The target is a cold-shock protein, one of a family of small β-barrel proteins that bind single-stranded nucleic acids. The site spans several strands and adjoining loops, where an aromatic patch lies among many acidic side chains. The binder is an antibody Fv whose heavy (HC) and light (LC) chains are each numbered sequentially; residues without a chain label belong to the target.

Target sequence: MAKGTVDFFHERKGYGFIATDDADDDVFFHMEDIEGPDLEEGQDVEFDIDDAPKGPRASNLSRQ

Starting design: VH: QVQLVQSGAEVKKPGASVKVSCKASGYTFGKSEMHWVRQAPGQGLEWMGYISSPMDYTKYAQNFQDRVTMTRDTSISTAYMELSRLRSDDTAVYYCARTIKVSGGMLVIAYWGQGTTVTVSS VL: DIVMSQSPSSLSASVGDRVTITCKSSQSLTGSSSGRNRLAWYQQKPGKSPKLLIYWASTRESGVPDRFSGSGSGTDFTLTISSLQPEDFATYYCQQFYSRYTFGQGTKLEIK

Predicted structure:
């Protein structure tokens, strides 16, 4: 599993980005990808990185 | 070496808008943010917001949320900050500032433009 | 938003003095997993743009003299200048880069 920090989260639109050393770019997430408690900006997280057509996307995303 | 060059000084009347440009030169790779920070005469630094690159996401300070728009034009490596409904207490030096990537994929402000003086007077 | 409070607002000192500036945040700036503190320090001389001195609370930016040091964690941070030089008289700002990037109000360091 990769590790990172929620760098941006638009809570009303339900998407955000994770800053990480485990990818070349920030990793996109949608609120549906969150497992367990909700997230906020600055929260450290663990997740899997999936390749998607528009760039890397998080899955199994949870608070660390 | 990244350099940030801002547009020249502006004098505006209350109620008008101002649009400040910030042209980046030098080599940059990967994600970054262009921040805007202002400084009223004799006062401290006040963060206004940022626009991200390459995704163009914006985040604004709450007290500017309804008056500020930040944009960028990648074809000329230029970011813009527009502040509307100006009033006399918007008189300040406006800085653009660009981040560098540090460990953890995080960003910290490191490069600053020379500042643009905006004077709002009747 | 995270409030950043600096102390003192101003101070006078002589060349060669040791100076300490403090910065407090309204919430912890420490990453829960990384343990790193998302705090930066900037120097601004009159009529000039700010200059990054320190990030991660204690990491000096390239080219910054080693007389500048940062310390602290959580909510309490300190910038120390171990032996003031004439070029160090400036205003110093702390900044959090945890969320929404707020600055402290500044500490003006003047020659005595």
């Amino acid at each position: 599993m990769a590790k990172g920090t929620v760098d941006f989260f638009h809570e009303r639109k339900g998407y955000g980005f994770i800053a990480t050393d485990d990818a070349d770019d920030d990793v996109f997430f949608h609120m549906e990808d969150i497992e367990g408690p909700d997230l906020e900006e600055g929260q450290d997280v663990e997740f899997d990185i999936d390749d998607a057509p528009k760039g890397p996307r998080a899955s199994n995303l949870s608070r660390q | 070496q990244v350099q940030l060059v801002q547009s020249g000084a502006e004098v505006k009347k209350p109620g008008a808008s101002v649009k400040v440009s910030c042209k980046a030169s030098g080599y940059t790779f990967g994600k970054s943010e262009m921040h805007w920070v202002r400084q009223a005469p004799g006062q401290g630094l006040e963060w206004m917001g940022y626009i991200s690159s390459p995704m163009d996401y914006t985040k604004y300070a709450q007290n500017f949320q309804d008056r500020v728009t930040m944009t960028r034009d990648t074809s000329i490596s230029t970011a813009y900050m527009e502040l509307s409904r100006l009033r006399s207490d918007d008189t300040a030096v406006y800085y653009c500032a660009r981040t560098i990537k540090v460990s953890g994929g995080m960003l910290v402000i490191a490069y600053w433009g020379q500042g643009t003086t905006v004077t709002v007077s009747s | 938003d995270i409030v950043m409070s600096q102390s003192p607002s101003s101070l006078s000192a002589s060349v060669g003095d040791r100076v300490t500036i403090t910065c407090k945040s309204s919430q912890s700036l420490t990453g829960s997993s990384s343990g790193r503190n998302r705090l930066a320090w900037y120097q601004q001389k009159p009529g000039k743009s700010p200059k990054l001195l320190i990030y991660w609370a204690s990491t000096r930016e390239s080219g910054v003299p080693d007389r500048f040091s940062g310390s602290g964690s959580g909510t309490d941070f300190t910038l120390t200048i171990s032996s003031l030089q004439p070029e160090d008289f400036a205003t110093y700002y702390c900044q959090q880069f945890y969320s929404r990037y707020t600055f402290g109000q500044g500490t003006k360091l003047e020659i005595k």

Initially, CDR-H2 covers F8, Y15 and F17, CDR-H3 runs along T20 and D21, and CDR-L1 gathers around D44. However plausible, all structures and binding effects described here are computed, and none is measured.

## Mutant 1: HC K59->R

In the HC K59->R mutant, the predicted interaction with the target is roughly preserved. The CDR-H2 lysine rests against F8 and forms a salt bridge with E41. Arginine keeps the positive charge, which may suffice, but its placement is uncertain and the lysine stays.

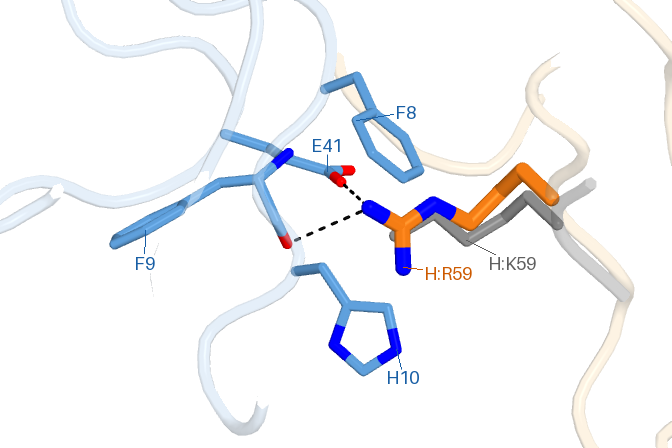
HC K59->R beside target F8, F9, H10 and E41, with the old side chain gray, the new one orange and target residues blue. Only one of the repeated predictions is pictured each time, with dashes for its possible hydrogen bonds; some don't hold up in repeat predictions, and the text doesn't count them.

## Mutant 2: HC E33->R and LC G31->L

Together, HC E33->R and LC G31->L weaken predicted binding. HC E33 in CDR-H1 lies near the like-charged D7, while LC G31 in CDR-L1 grazes D44. Reversing the charge looks attractive, but without a reliable structure for the mutant, the loss cannot be explained or assigned to either swap.

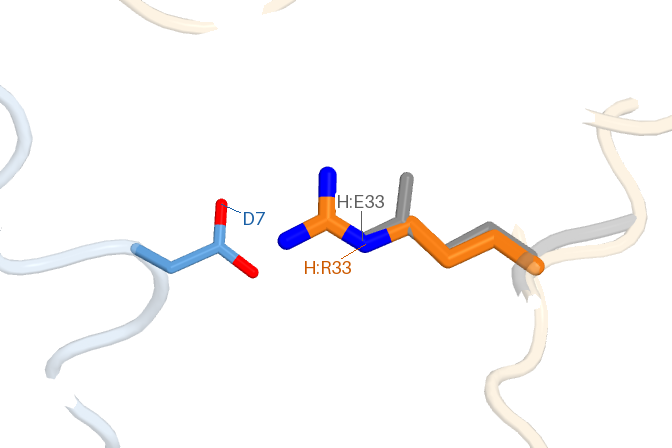
HC E33->R near target D7, overlaid on the earlier design's pose.

## Mutant 3: HC K101->L

With HC K101->L, predicted affinity declines from the best design so far. This CDR-H3 lysine makes only glancing contact with D24. Its charge may nevertheless attract the acidic loop from a distance, which leucine cannot do, although the mutant's geometry is unresolved.

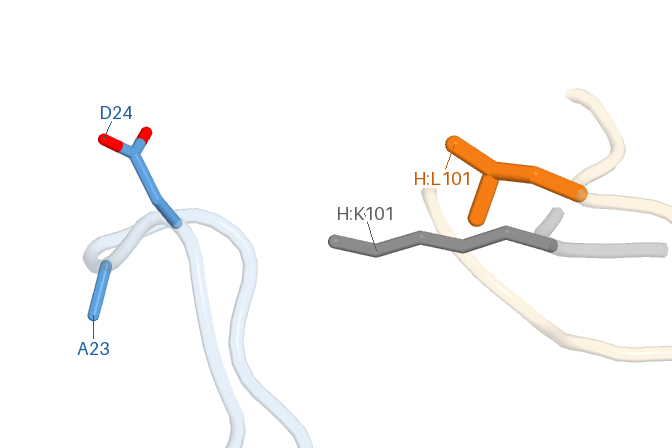
HC K101->L near target A23 and D24, overlaid on the earlier design's pose.

## Mutant 4: HC M106->V

HC M106->V is predicted to be detrimental to binding. The CDR-H3 methionine lies against T5 on a target strand. The shorter, β-branched valine may fail to reach that surface, though no dependable model confirms this.

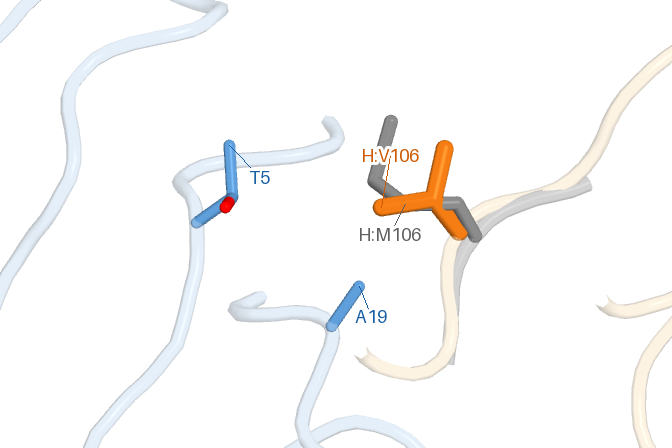
HC M106->V beside target T5 and A19.

## Mutant 5: HC L107->K

In the HC L107->K mutant, the modelled interaction is greatly strengthened. The CDR-H3 leucine has no persistent target contact, whereas lysine forms salt bridges with D7 and D26. Placing a positive charge between these carboxylates apparently outweighs the losses elsewhere: the HC K31 salt bridge to D7, HC Y57 packing against Y15, and the LC Y98 hydrogen bond to the G42 backbone. This mutant becomes the best design so far.

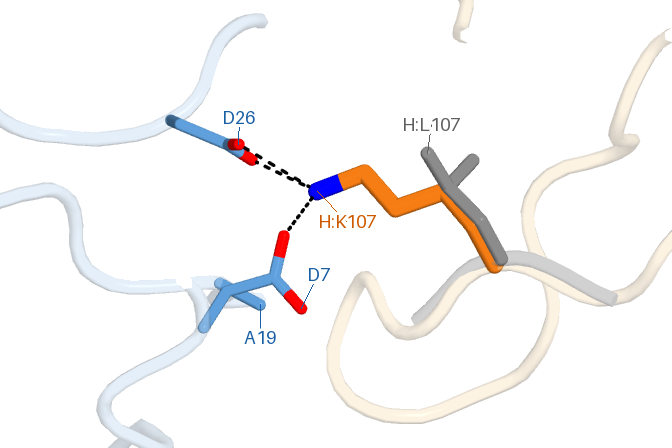
HC L107->K among target D7, A19 and D26.

## Mutant 6: HC S103->G and HC G105->S

Combining HC S103->G with HC G105->S sharply weakens predicted binding. In CDR-H3, HC position 103 loses its faint contact with D21. HC G105 hydrogen-bonds to D21 through its backbone, whereas the serine bonds to T20, A23 and D26 and lies against D25 and D26.

The binder also shifts. HC Y50 and HC K59 gain polar contacts with D7, but HC K59 leaves F8 and HC G104 loses its backbone bonds to T20 and D21. The new contacts seem a poor substitute for the original fit, and both swaps are dropped.

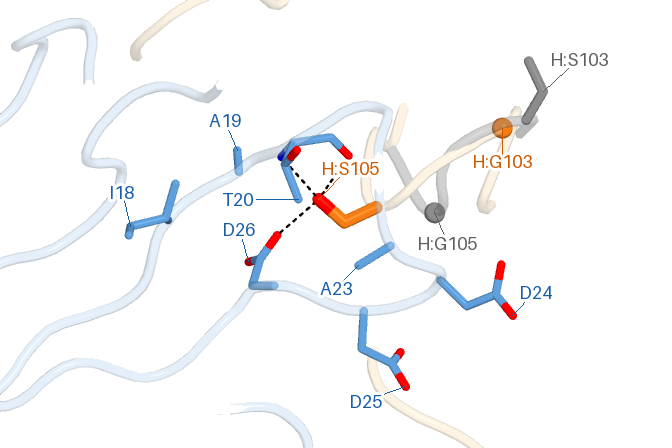
HC G105->S and HC S103->G near target I18 to T20 and A23 to D26, with the old binder overlaid on the new pose.

## Mutant 7: HC G105->T and HC M106->R

With HC G105->T and HC M106->R, computed affinity falls far below that of the best design so far. The original CDR-H3 residues supply a backbone bond to D21 and packing against T5. The mutant cannot be placed reliably; threonine may crowd the loop, arginine may suit the packing site poorly, or both.

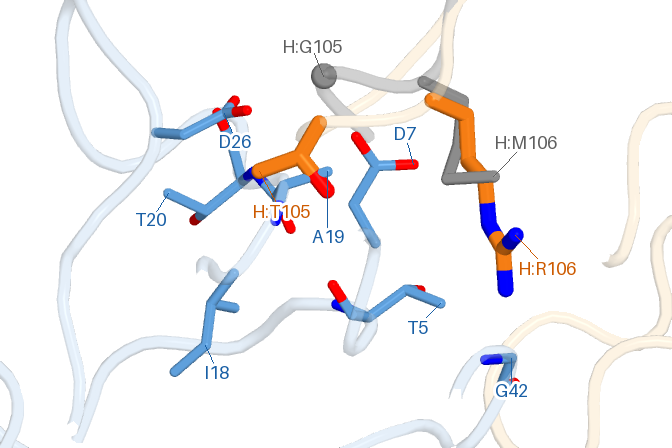
HC G105->T and HC M106->R near target T5, D7, A19, T20 and D26, overlaid on the earlier design's pose.

## Mutant 8: LC Y98->M and LC R100->G

LC Y98->M with LC R100->G is expected to benefit binding. In CDR-L3, methionine sits against G42 as the tyrosine does. The arginine has no stable target contact, while its glycine replacement brushes E41, and HC K59 gains packing against E41. Removing bulk may let this edge of the interface settle, but neither swap is tested alone. Both are carried forward.

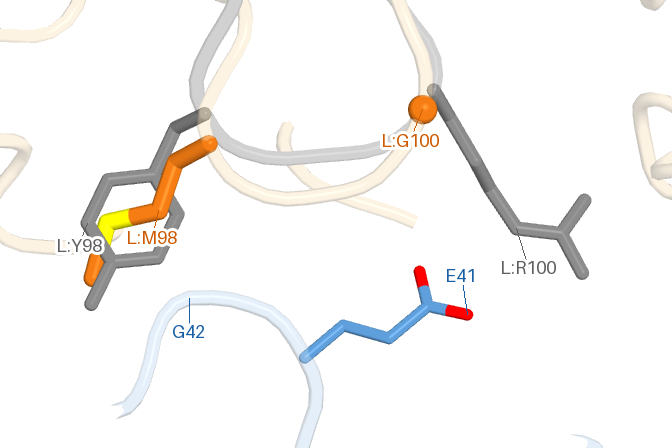
LC Y98->M and LC R100->G beside target E41 and G42.

## Mutant 9: HC M55->Y and LC R38->F

In the mutant bearing HC M55->Y and LC R38->F, the predicted interaction is strengthened. The CDR-H2 tyrosine retains methionine's packing against F17 and adds a hydrogen bond to the K54 backbone. In CDR-L1, phenylalanine rests on T5, replacing arginine's hydrogen bonds to T5 and the G42 backbone and its salt bridge with D44.

Elsewhere, HC M106 gains packing against D7 and A19, and LC S32 bonds to Q43, while LC S33 loses its hydrogen bond to Q64. Better packing may compensate for the lost polar contacts, though the credit cannot be divided. Both swaps join the best design so far.

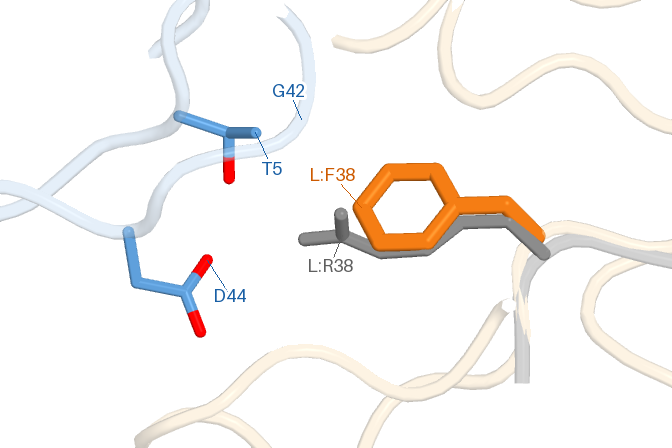
LC R38->F beside target T5, G42 and D44.

## Mutant 10: HC Y57->F and LC S33->R

Pairing HC Y57->F with LC S33->R greatly weakens modelled binding. The CDR-H2 ring still covers F8 and F17 without its hydroxyl. In CDR-L1, arginine keeps the backbone bond to D44 and the contact with Q64, but loses serine's packing against D44. A small residue may fit better here, although these modest changes hardly explain so large a loss.

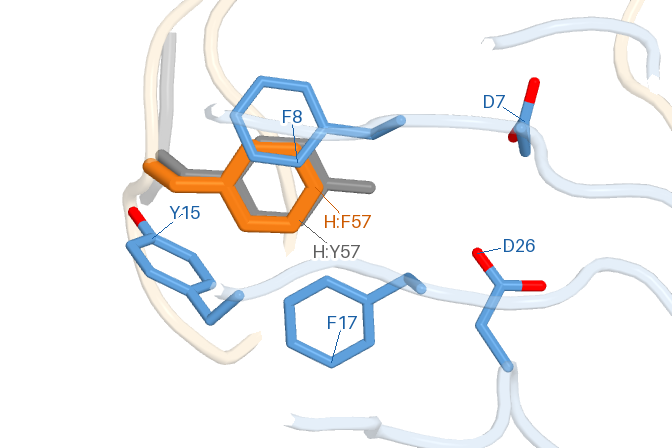
HC Y57->F among target D7, F8, Y15, F17 and D26.

## Mutant 11: HC G104->N

With HC G104->N, expected affinity drops below that of the best design so far. Asparagine preserves the CDR-H3 backbone bonds to T20 and D21 and adds a hydrogen bond to T5, so the contacts do not explain the decline. Backbone strain or the cost of desolvating the amide may be responsible.

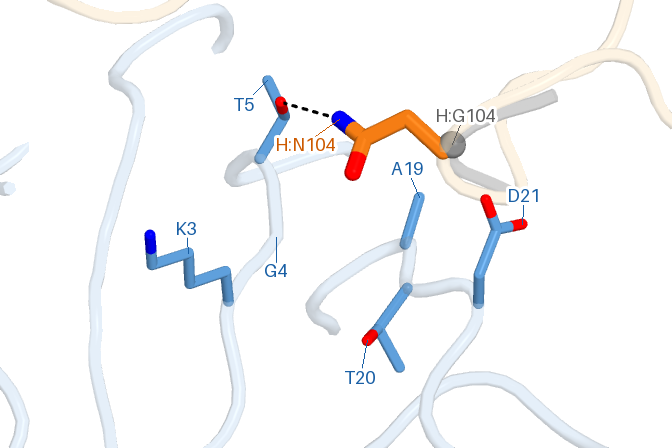
HC G104->N near target K3 to T5 and A19 to D21.

## Mutant 12: HC M106->R and LC G31->L

HC M106->R with LC G31->L is predicted to be highly detrimental. Methionine packs against T5, D7 and A19; arginine gives up A19, hydrogen-bonds to T5 and the V6 backbone, and both packs and forms a salt bridge with D7. Leucine lies against T5 and D44, where glycine only skims D44.

Meanwhile, LC S32 loses its bond to Q43, LC S34 loses its bonds to D44, and HC E33 approaches the like-charged D26. Disruption of the CDR-L1 network plausibly outweighs the gains, with either swap a possible cause.

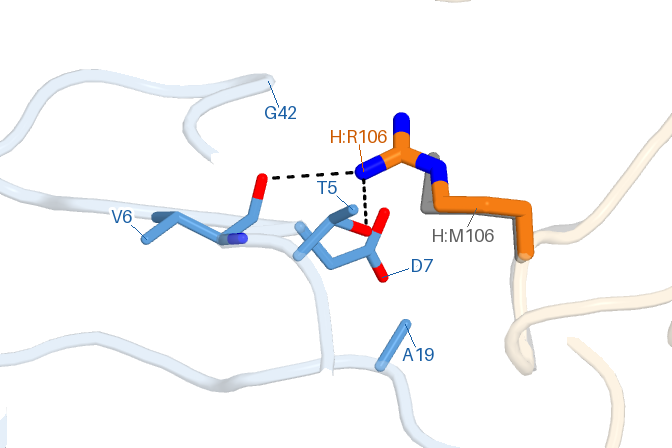
HC M106->R among target T5, V6, D7, A19 and G42.

## Mutant 13: HC K31->F

In the HC K31->F mutant, the computed interaction is about unchanged. The CDR-H1 lysine, now paired with D25, gives way to a ring resting on D26. The packing seems to offset the lost salt bridge, but with no clear gain the lysine is kept.

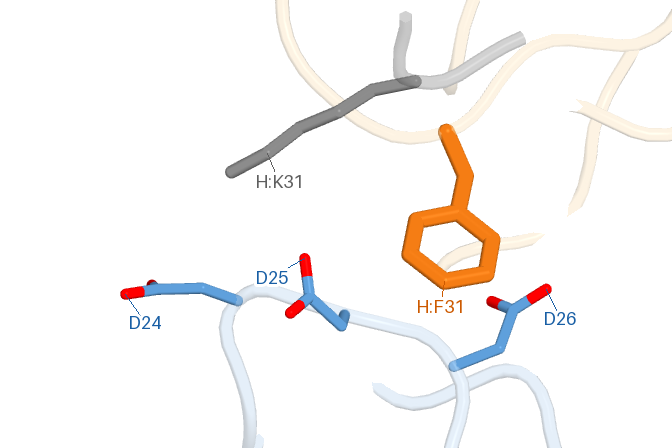
HC K31->F beside target D24, D25 and D26.

## Mutant 14: HC Y57->F and LC S32->P

HC Y57->F combined with LC S32->P weakens predicted binding. Phenylalanine again maintains contact with F8 and F17. Proline, lacking both a hydroxyl and a backbone NH, loses serine's bonds to Q43 and D44 and scarcely reaches D44. This could explain the decline, but a cost from removing the tyrosine hydroxyl cannot be excluded.

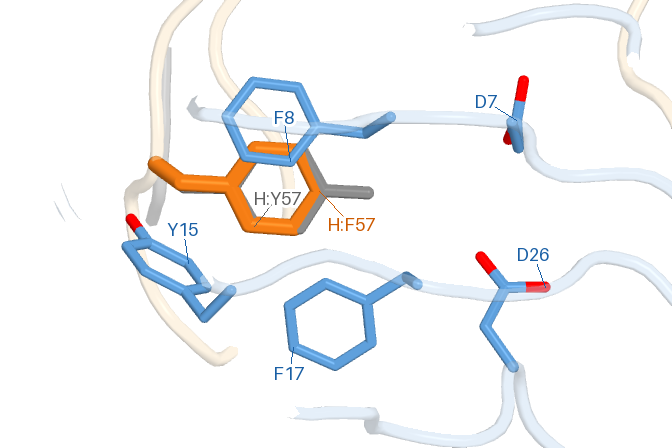
HC Y57->F with target D7, F8, Y15, F17 and D26.

## Mutant 15: HC G105->A and LC S33->K

With HC G105->A and LC S33->K, predicted affinity declines steeply. The glycine's backbone bonds to D21, while the serine bonds to D44 and nestles against D44 and Q64. Both swaps add bulk where the loops meet the target, suggesting crowding, but there is no trustworthy structure of the mutant.

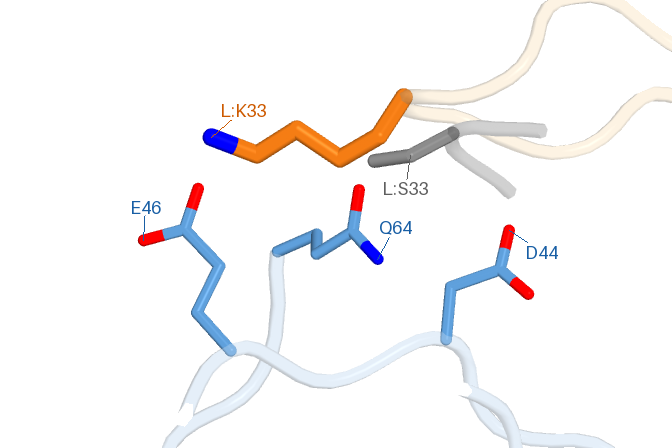
LC S33->K near target D44, E46 and Q64.

## Mutant 16: HC G105->K

HC G105->K is expected to be very harmful to binding. Whether the backbone bond to D21 survives is unknown, since the mutant's placement is uncertain. This swap isolates the position, and the mutants carrying serine, threonine or alanine here also fare far worse. The loop probably needs glycine's small size or backbone freedom.

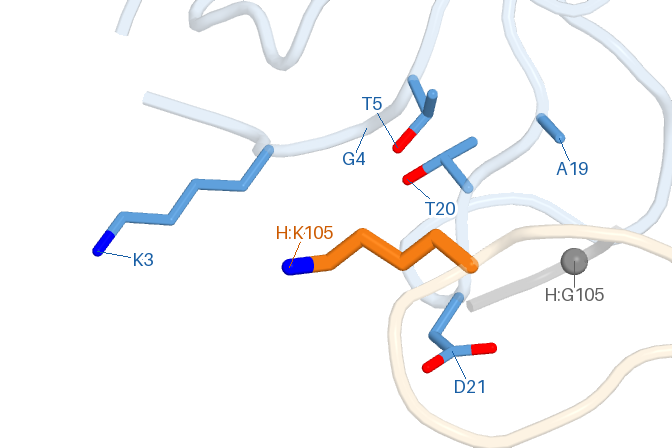
HC G105->K near target K3 to T5 and A19 to D21.

## The resulting design

The best design overall is mutant 9, which carries HC M55->Y, HC L107->K, LC R38->F, LC Y98->M and LC R100->G. It is predicted to bind far better than the start, with a confidently modelled interface.

Final design: VH: QVQLVQSGAEVKKPGASVKVSCKASGYTFGKSEMHWVRQAPGQGLEWMGYISSPYDYTKYAQNFQDRVTMTRDTSISTAYMELSRLRSDDTAVYYCARTIKVSGGMKVIAYWGQGTTVTVSS VL: DIVMSQSPSSLSASVGDRVTITCKSSQSLTGSSSGRNFLAWYQQKPGKSPKLLIYWASTRESGVPDRFSGSGSGTDFTLTISSLQPEDFATYYCQQFMSGYTFGQGTKLEIK

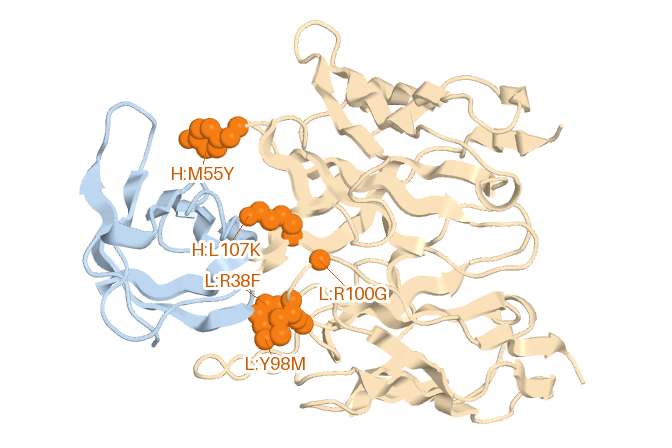
The final complex, with the target pale blue, the binder pale orange and side chains that differ from the start as orange spheres.

The predictions favor an interface centered on CDR-H3: lysine at HC 107 to pair with D7 and D26, lysine at HC 101 near D24, methionine at HC 106 across T5, D7 and A19, and glycines at HC 104 and 105 against the T20 and D21 loop. Around it, they favor tyrosines at HC 55 and 57 on the aromatic patch, a positive residue at HC 59 near E41, and serines at LC 32 to 34 around D44. Phenylalanine at LC 38, methionine at LC 98 and glycine at LC 100 complete the design, though all swaps in the LC and at HC 55 and 57 are tested only in pairs.

The predictions disfavor any side chain tried at HC 104 or 105, valine or arginine at HC 106, and changes that disturb the CDR-L1 hydrogen bonds. Although the site is acidic, added positive charge appears useful only where it reaches carboxylates without upsetting the close fit of the loops.